The target is an HTH arsR-type domain-containing protein from unclassified Flavobacteriales: MINKDNRITQTASLLKAIGHPIRVDIILCLSQNRNMTVTELCNTLDVPQPILSLHLGVLRKLNVLAVKKSGKRSIYSVLDISVKQIINIIYHTRISN

The starting design is an 85-residue minibinder: DNNYVASFDVELGDDTITFPNAKLQFLEEYGMMYIDWELSEESSGLEFTVEIVSFKKLSDNEYEVELEIGDGEDEVTVTVILVKQ

A model of the two together, with the target as the first chain:
């Protein structure tokens, strides 16, 4: 098997990684509230910090989210605008039909 | 019983984070593992994430896990042995 397009595999891997209910919820939440601390995300999503930490880690390593320290706080935001747009389009237009 | 636990401290930048009871948890429906931790009150107010970078089953009683802990400015990688209770 030669001539396999590696970008297809990378695209599939990205979609598989972001295709978790908690990770979609994080992306949607940060789309509405441009910047949120870890504590704010935990409270808004009603997810314990250890579980949220798992999902934030996955999204950060994929460069979907960015994190910035401010004092003792860790502030998350969406870095990958394409992922943000895809998730919002699916959630707001395709699923609501 | 798959109760693998550890107690350890980590230096993250200028802060010491104490994990008095860190448990390895398995999420079979998603094929994932994570550390379920409790913080001491001394570490209260610090926000960070804990991520399992790699793991190795050393025996029926021990897991060796490599953890990445970060807060957006500092990041540390530590190796911890979790022992079956």

The site centers on a target helix that presents nonpolar P50, I51 and L54 beside polar Q49 and S53. The target's R60, K61, K69, K72 and R73 add a broad positive surface, which the binder meets with acidic side chains. All structures and binding outcomes here come from computation, and none has been measured. Each step makes changes to the binder, starting from the baseline, meaning the best design so far.

Step 1 combines F48T, G72W and E73Q. The backbone of F48 hydrogen-bonds to target Q49, G72 grazes target V67, K68 and K69, and E73 rests against K69. The calculation strongly disfavors the variant and finds no reliable placement for it, so there are no new contacts to read. Tryptophan may crowd a loop built around glycine, but the other changes could also be responsible.

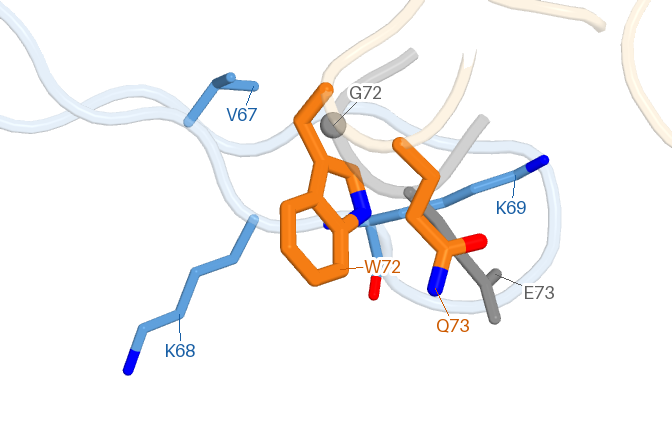
G72W and E73Q near target V67, K68 and K69, with old side chains gray, new ones orange and target residues blue. Each close-up shows one of several predicted models, with close polar atoms joined by dashes; the text goes by what most predictions agree on, which may be fewer bonds.

Step 2 tries L46P, E51Q and G72R. L46 lies against target K72, E51 forms salt bridges with target R60 and K61, and G72 skims the strand around target K69. This design scores far below the baseline, with no dependable binding geometry. Removing an acid and adding a base plausibly suits this positive surface poorly, and proline may distort its loop.

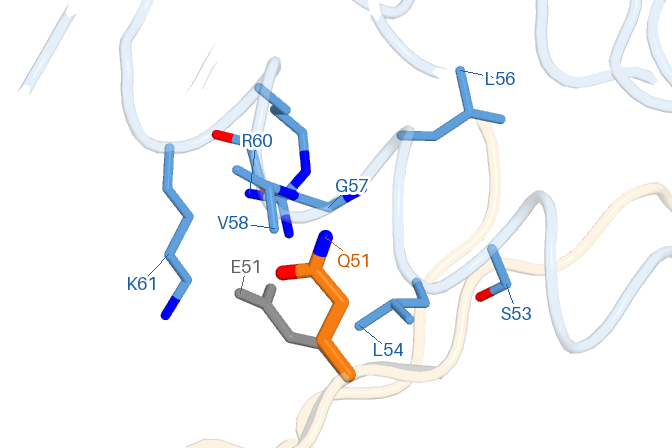
E51Q, overlaid on the earlier design's pose, near target G57, R60 and K61.

Step 3 makes D36L, T49Y and V50Q. D36 brushes target P50, T49 sits against target S53 and L56, and the V50 backbone hydrogen-bonds to S53. The modelled interface deteriorates sharply, leaving the binder's position uncertain. One possibility is that tyrosine is too large where the binder's strand runs close to the target helix.

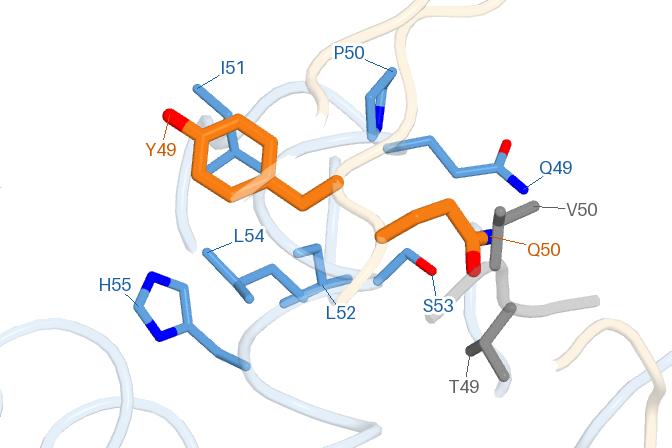
T49Y and V50Q, overlaid on the earlier design's pose, beside target Q49 through H55.

Step 4 pairs D36E with E47Y. D36 hardly reaches the target, whereas E47 hydrogen-bonds to the backbone of target V38, T39 and S74 and forms a salt bridge with target R73. The result is far inferior by the score and cannot be placed with confidence. Tyrosine probably cannot reproduce the network that a compact carboxylate makes by accepting several hydrogen bonds at once.

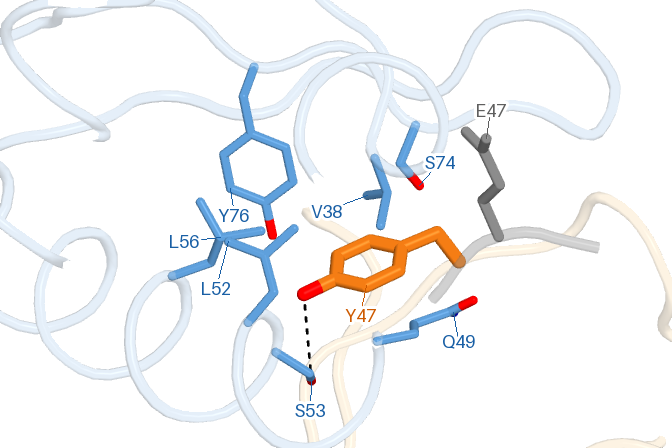
E47Y among target V38, Q49, S74 and Y76.

Step 5 introduces N21T and D36M. N21 has no lasting contact with the target, and D36 sits at the edge of target P50. The calculation favors this pair, which becomes the baseline. M36 now nestles against target P50 and I51, while binder L27 reaches I51 and binder Y30 gains contacts with target H20 and I22. A flexible, nonpolar side chain likely suits this patch better than an acid, though a contribution from T21, still out of contact, is not excluded.

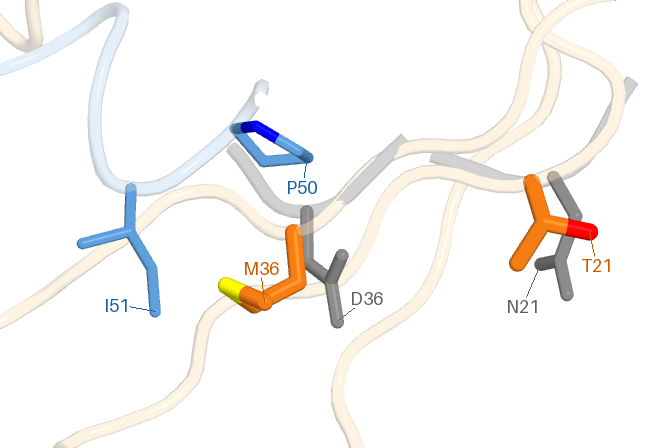
D36M and N21T, shown with target P50 and I51.

Step 6 brings L27D and G70F. L27 touches target I51, and G70 has no consistent partner. The modelled interface improves, and both changes are carried forward. F70 lies across target R60 and V67, and binder D74 gains a salt bridge to target K69. D27 leaves the interface, while binder Y30 trades several contacts for one with target P21. The new ring probably covers enough valine and arginine surface to outweigh those losses.

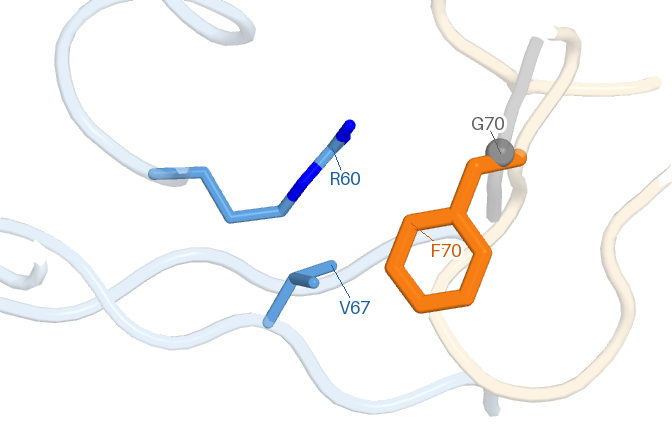
G70F beside target R60 and V67.

Step 7 tests P20K, M32Y and G45D. P20 makes no steady contact, M32 leans on target L54 and H55, and G45 only grazes target K72. The variant scores above the baseline and replaces it. Y32 keeps the L54 contact and hydrogen-bonds to H55, and D45 forms a salt bridge with K72. K20 stays out of contact, and binder T49 lets go of target L56. Either new polar interaction could explain the gain.

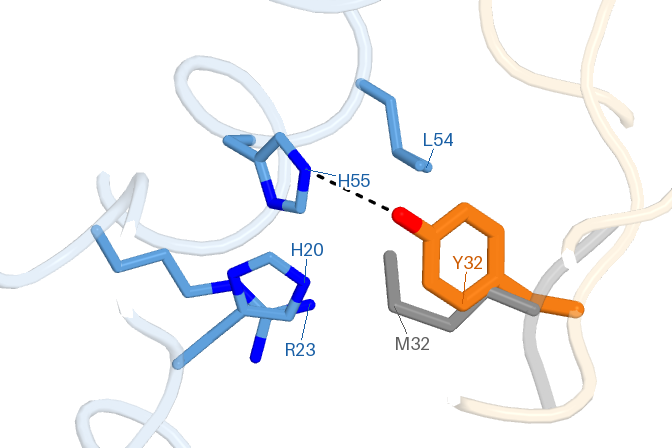
M32Y with target H20, R23, L54 and H55.

Step 8 makes L46T and D71E. L46 rests on target K72, while D71 pairs with target K69 and has a backbone hydrogen bond to target S74. The calculation heavily disfavors the result. Yet T46 adds a hydrogen bond to the K72 backbone, E71 keeps the salt bridge, and the S74 bond passes to binder G72. Binder D45 and E73 lose packing against the two lysines, hinting at shifted loops, but the contacts do not explain so large a drop.

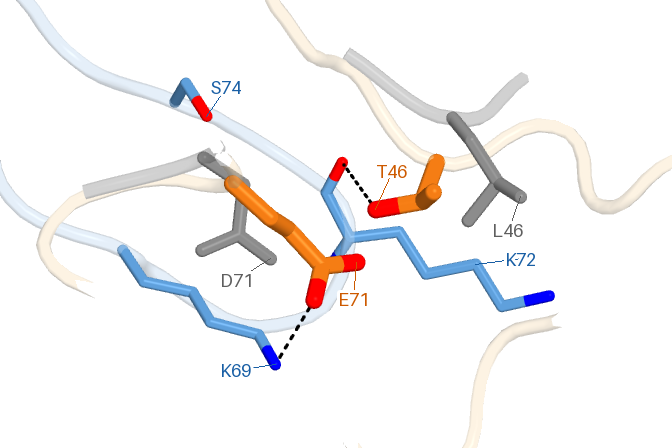
D71E and L46T near target K69, K72 and S74.

Step 9 joins F48L to F70D. F48 bonds through its backbone to target Q49, and F70 covers target R60 and V67. The design falls far below the baseline. L48 retains the backbone bond, but D70 turns to target K69, and nearby charge pairs rearrange, with binder D45 losing target K72. New salt bridges appear to be a poor substitute for the ring's packing.

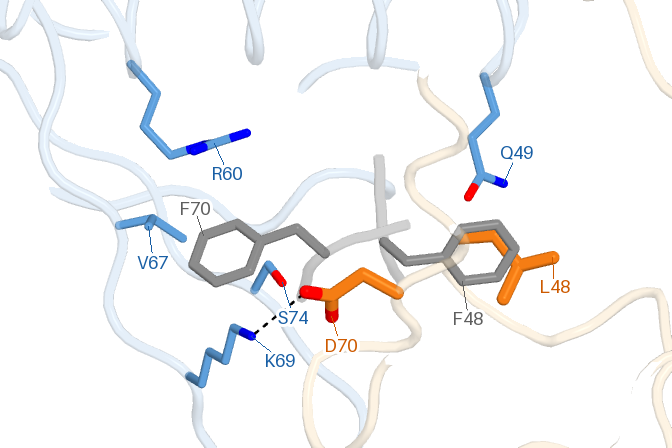
F48L and F70D with target Q49, R60, V67 and K69.

Step 10 tries Y34Q, L46N and E68F. Y34 contacts target I51 and L54, L46 contacts target K72, and E68 bridges to target R60 and K61. The score is essentially level, so the baseline stays. N46 still lies against K72, but Q34 and F68 only brush the target. Position 34's packing and position 68's salt bridges therefore seem dispensable in this setting.

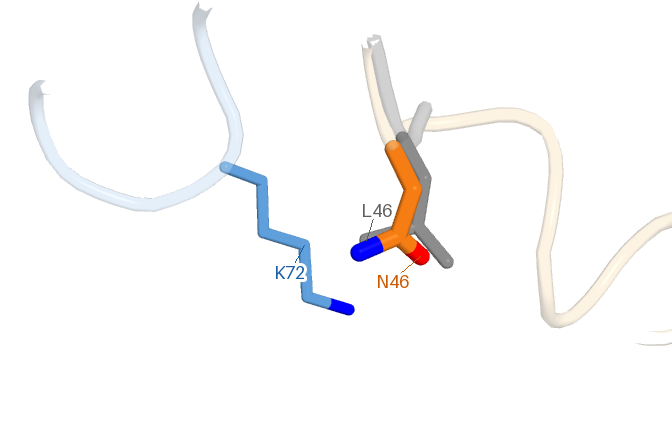
L46N next to target K72.

Step 11 combines F48V, V50A and F70M. F48 and V50 make backbone hydrogen bonds to target Q49 and S53 respectively, and F70 spans target R60 and V67. The modelled interface deteriorates greatly. V48 keeps its bond, A50 loses its own, and M70 reaches R60 but not V67. As in step 9, both phenylalanines are gone, suggesting that at least one matters, though the lost S53 bond may also count.

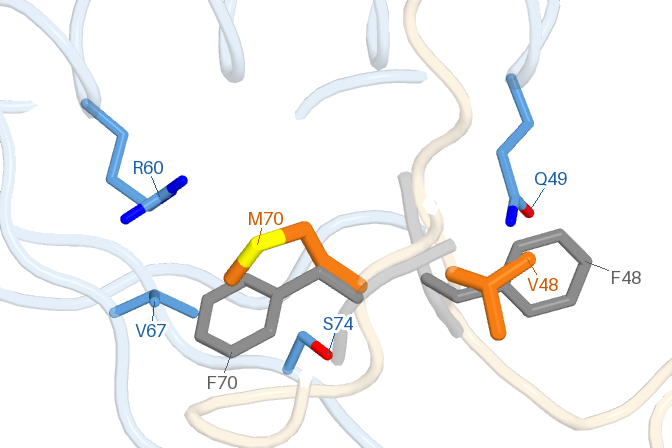
F48V and F70M with target Q49, R60, V67 and S74.

Step 12 makes T49S and E51V. T49 touches target S53, and E51 forms a salt bridge with target K61. The calculation shows no real preference, and neither change is kept. S49 makes only glancing contact, binder F48 loses its bond to target Q49, and V51 settles against target G57 and K61. Nonpolar packing may compensate for the missing charge pair.

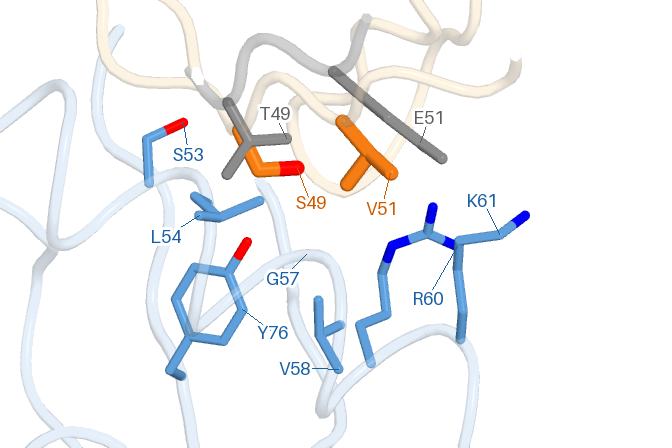
E51V and T49S near target S53, G57, K61 and Y76.

Step 13 introduces Y32Q, W37K and D45G. Y32 engages target L54 and H55, W37 covers target Q49, P50 and S53, and D45 pairs with target K72. By the score, this design is much inferior. Q32 retains L54 without the H55 bond, while K37 and G45 scarcely reach the target. Losing tryptophan's broad face is a likely cost, but it cannot be separated from the lost polar interactions.

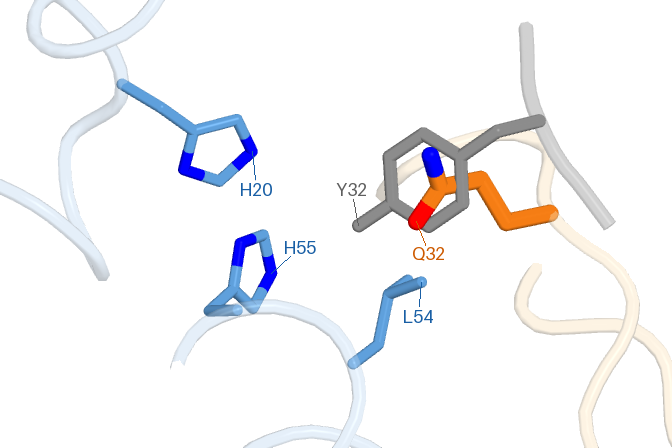
Y32Q beside target H20, L54 and H55.

Step 14 tests Y34R, L46H and E51D. Y34 lies on target I51 and L54, L46 on target K72, and E51 pairs with target K61. The variant scores about even with the baseline, which is retained. R34 still touches I51, H46 still touches K72, and D51 preserves the salt bridge. These positions again seem able to accommodate quite different side chains.

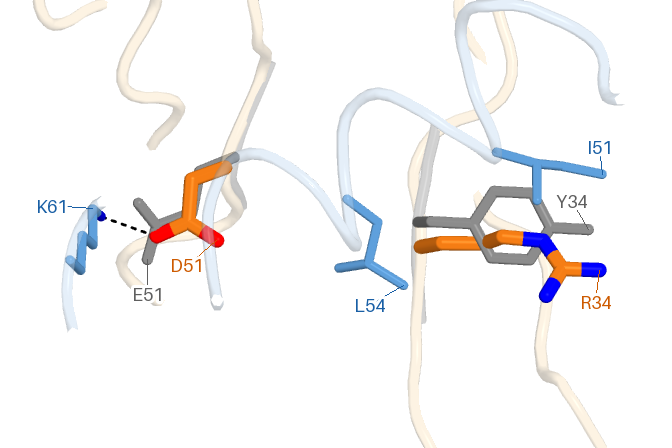
E51D and Y34R with target I51, L54 and K61.

Step 15 pairs F48K with E51D. In the baseline, F48 has its backbone bond to target Q49 and E51 its salt bridge to target K61. The calculation disfavors the pair. K48 loses the bond, while D51 bridges to both target R60 and K61. Since E51D is tolerated in step 14, suspicion falls on F48K. Phenylalanine may help shape this loop, because designs with leucine or valine there keep the bond and still fare badly.

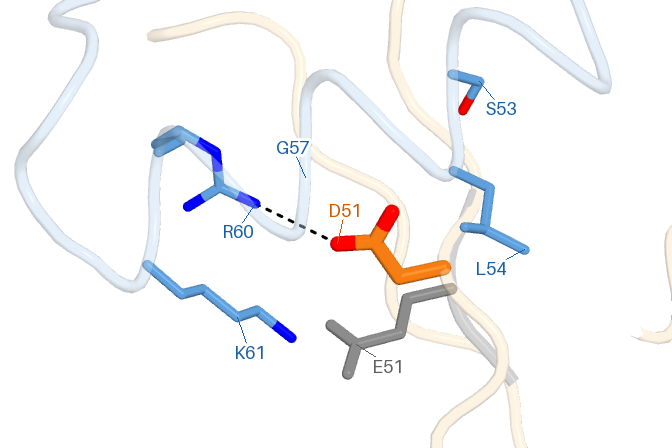
E51D near target G57, R60 and K61.

Step 16 brings Y32N, D45E and G72A. Y32 contacts target L54 and H55, D45 pairs with target K72, and G72 skims target V67 and K69. The design scores below the baseline. N32 hydrogen-bonds to target H20 instead, and E45 exchanges the salt bridge for a backbone bond to target R73. A72 packs more closely, but binder D71 loses its bond to target S74 and binder D74 its bridge to K69. The added packing apparently fails to repay these losses.

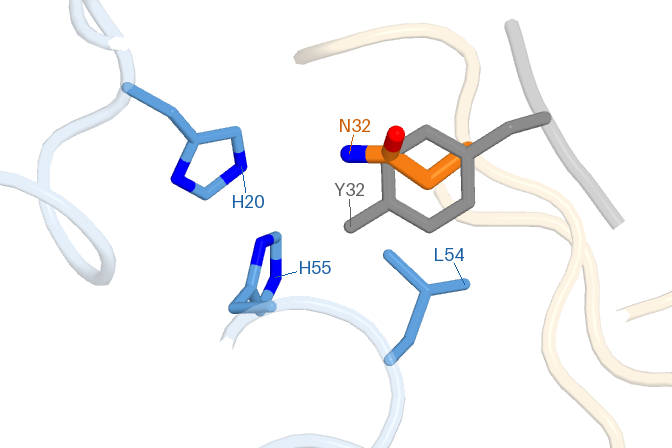
Y32N among target H20, L54 and H55.

Step 17 makes E68W and E73Y. E68 forms salt bridges with target R60 and K61, and E73 rests on target K69. The modelled interface rates much the same, so the baseline stands. W68 lies against R60 and Y73 against K69. Aromatic rings can pack along long basic side chains, which may offset the loss of charge.

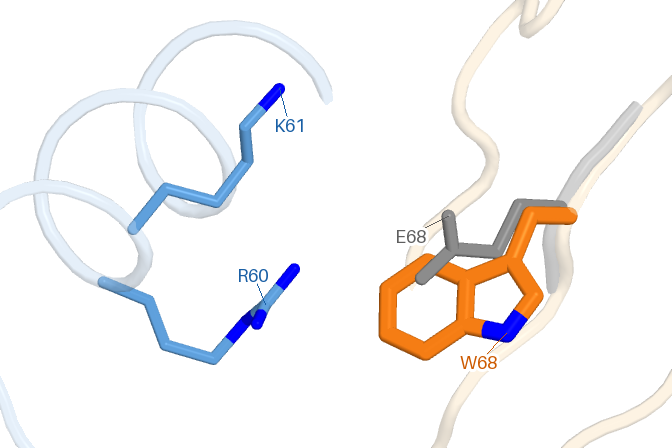
E68W beside target R60 and K61.

The best design is the one from step 7, carrying P20K, N21T, L27D, M32Y, D36M, G45D and G70F. It scores far above the start, and its interface is predicted with confidence.

Its sequence is: DNNYVASFDVELGDDTITFKTAKLQFDEEYGYMYIMWELSEESSDLEFTVEIVSFKKLSDNEYEVELEIFDGEDEVTVTVILVKQ

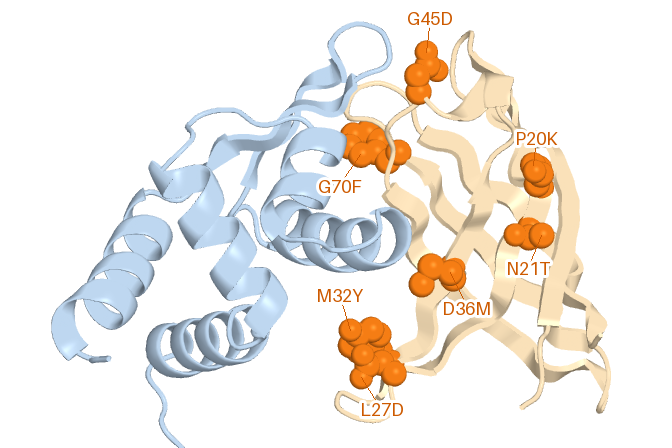
The final complex, with the target pale blue, the binder pale orange and side chains that differ from the start as orange spheres.

The predictions favor a binder that combines nonpolar packing with acidic loops. Along the target helix, they favor binder M36 and W37 around target P50, and binder Y32 to cover target L54 while hydrogen-bonding to H55. Binder F70 supplies a ring over target R60 and V67, while F48 and V50 provide backbone bonds to the helix. In the binder's loops, E47 holds a hydrogen-bond network with the target backbone, and the short acids D45 and D71 meet target K72 and K69.

Binder positions 34, 51, 68 and 73 appear more permissive, and position 46 accepts asparagine or histidine. The calculation disfavors designs that replace E47 or D71, remove the aromatic rings at 32, 37, 48 or 70, or enlarge G72. Because the changes always come in groups, each of these preferences is an inference about a residue together with its companions.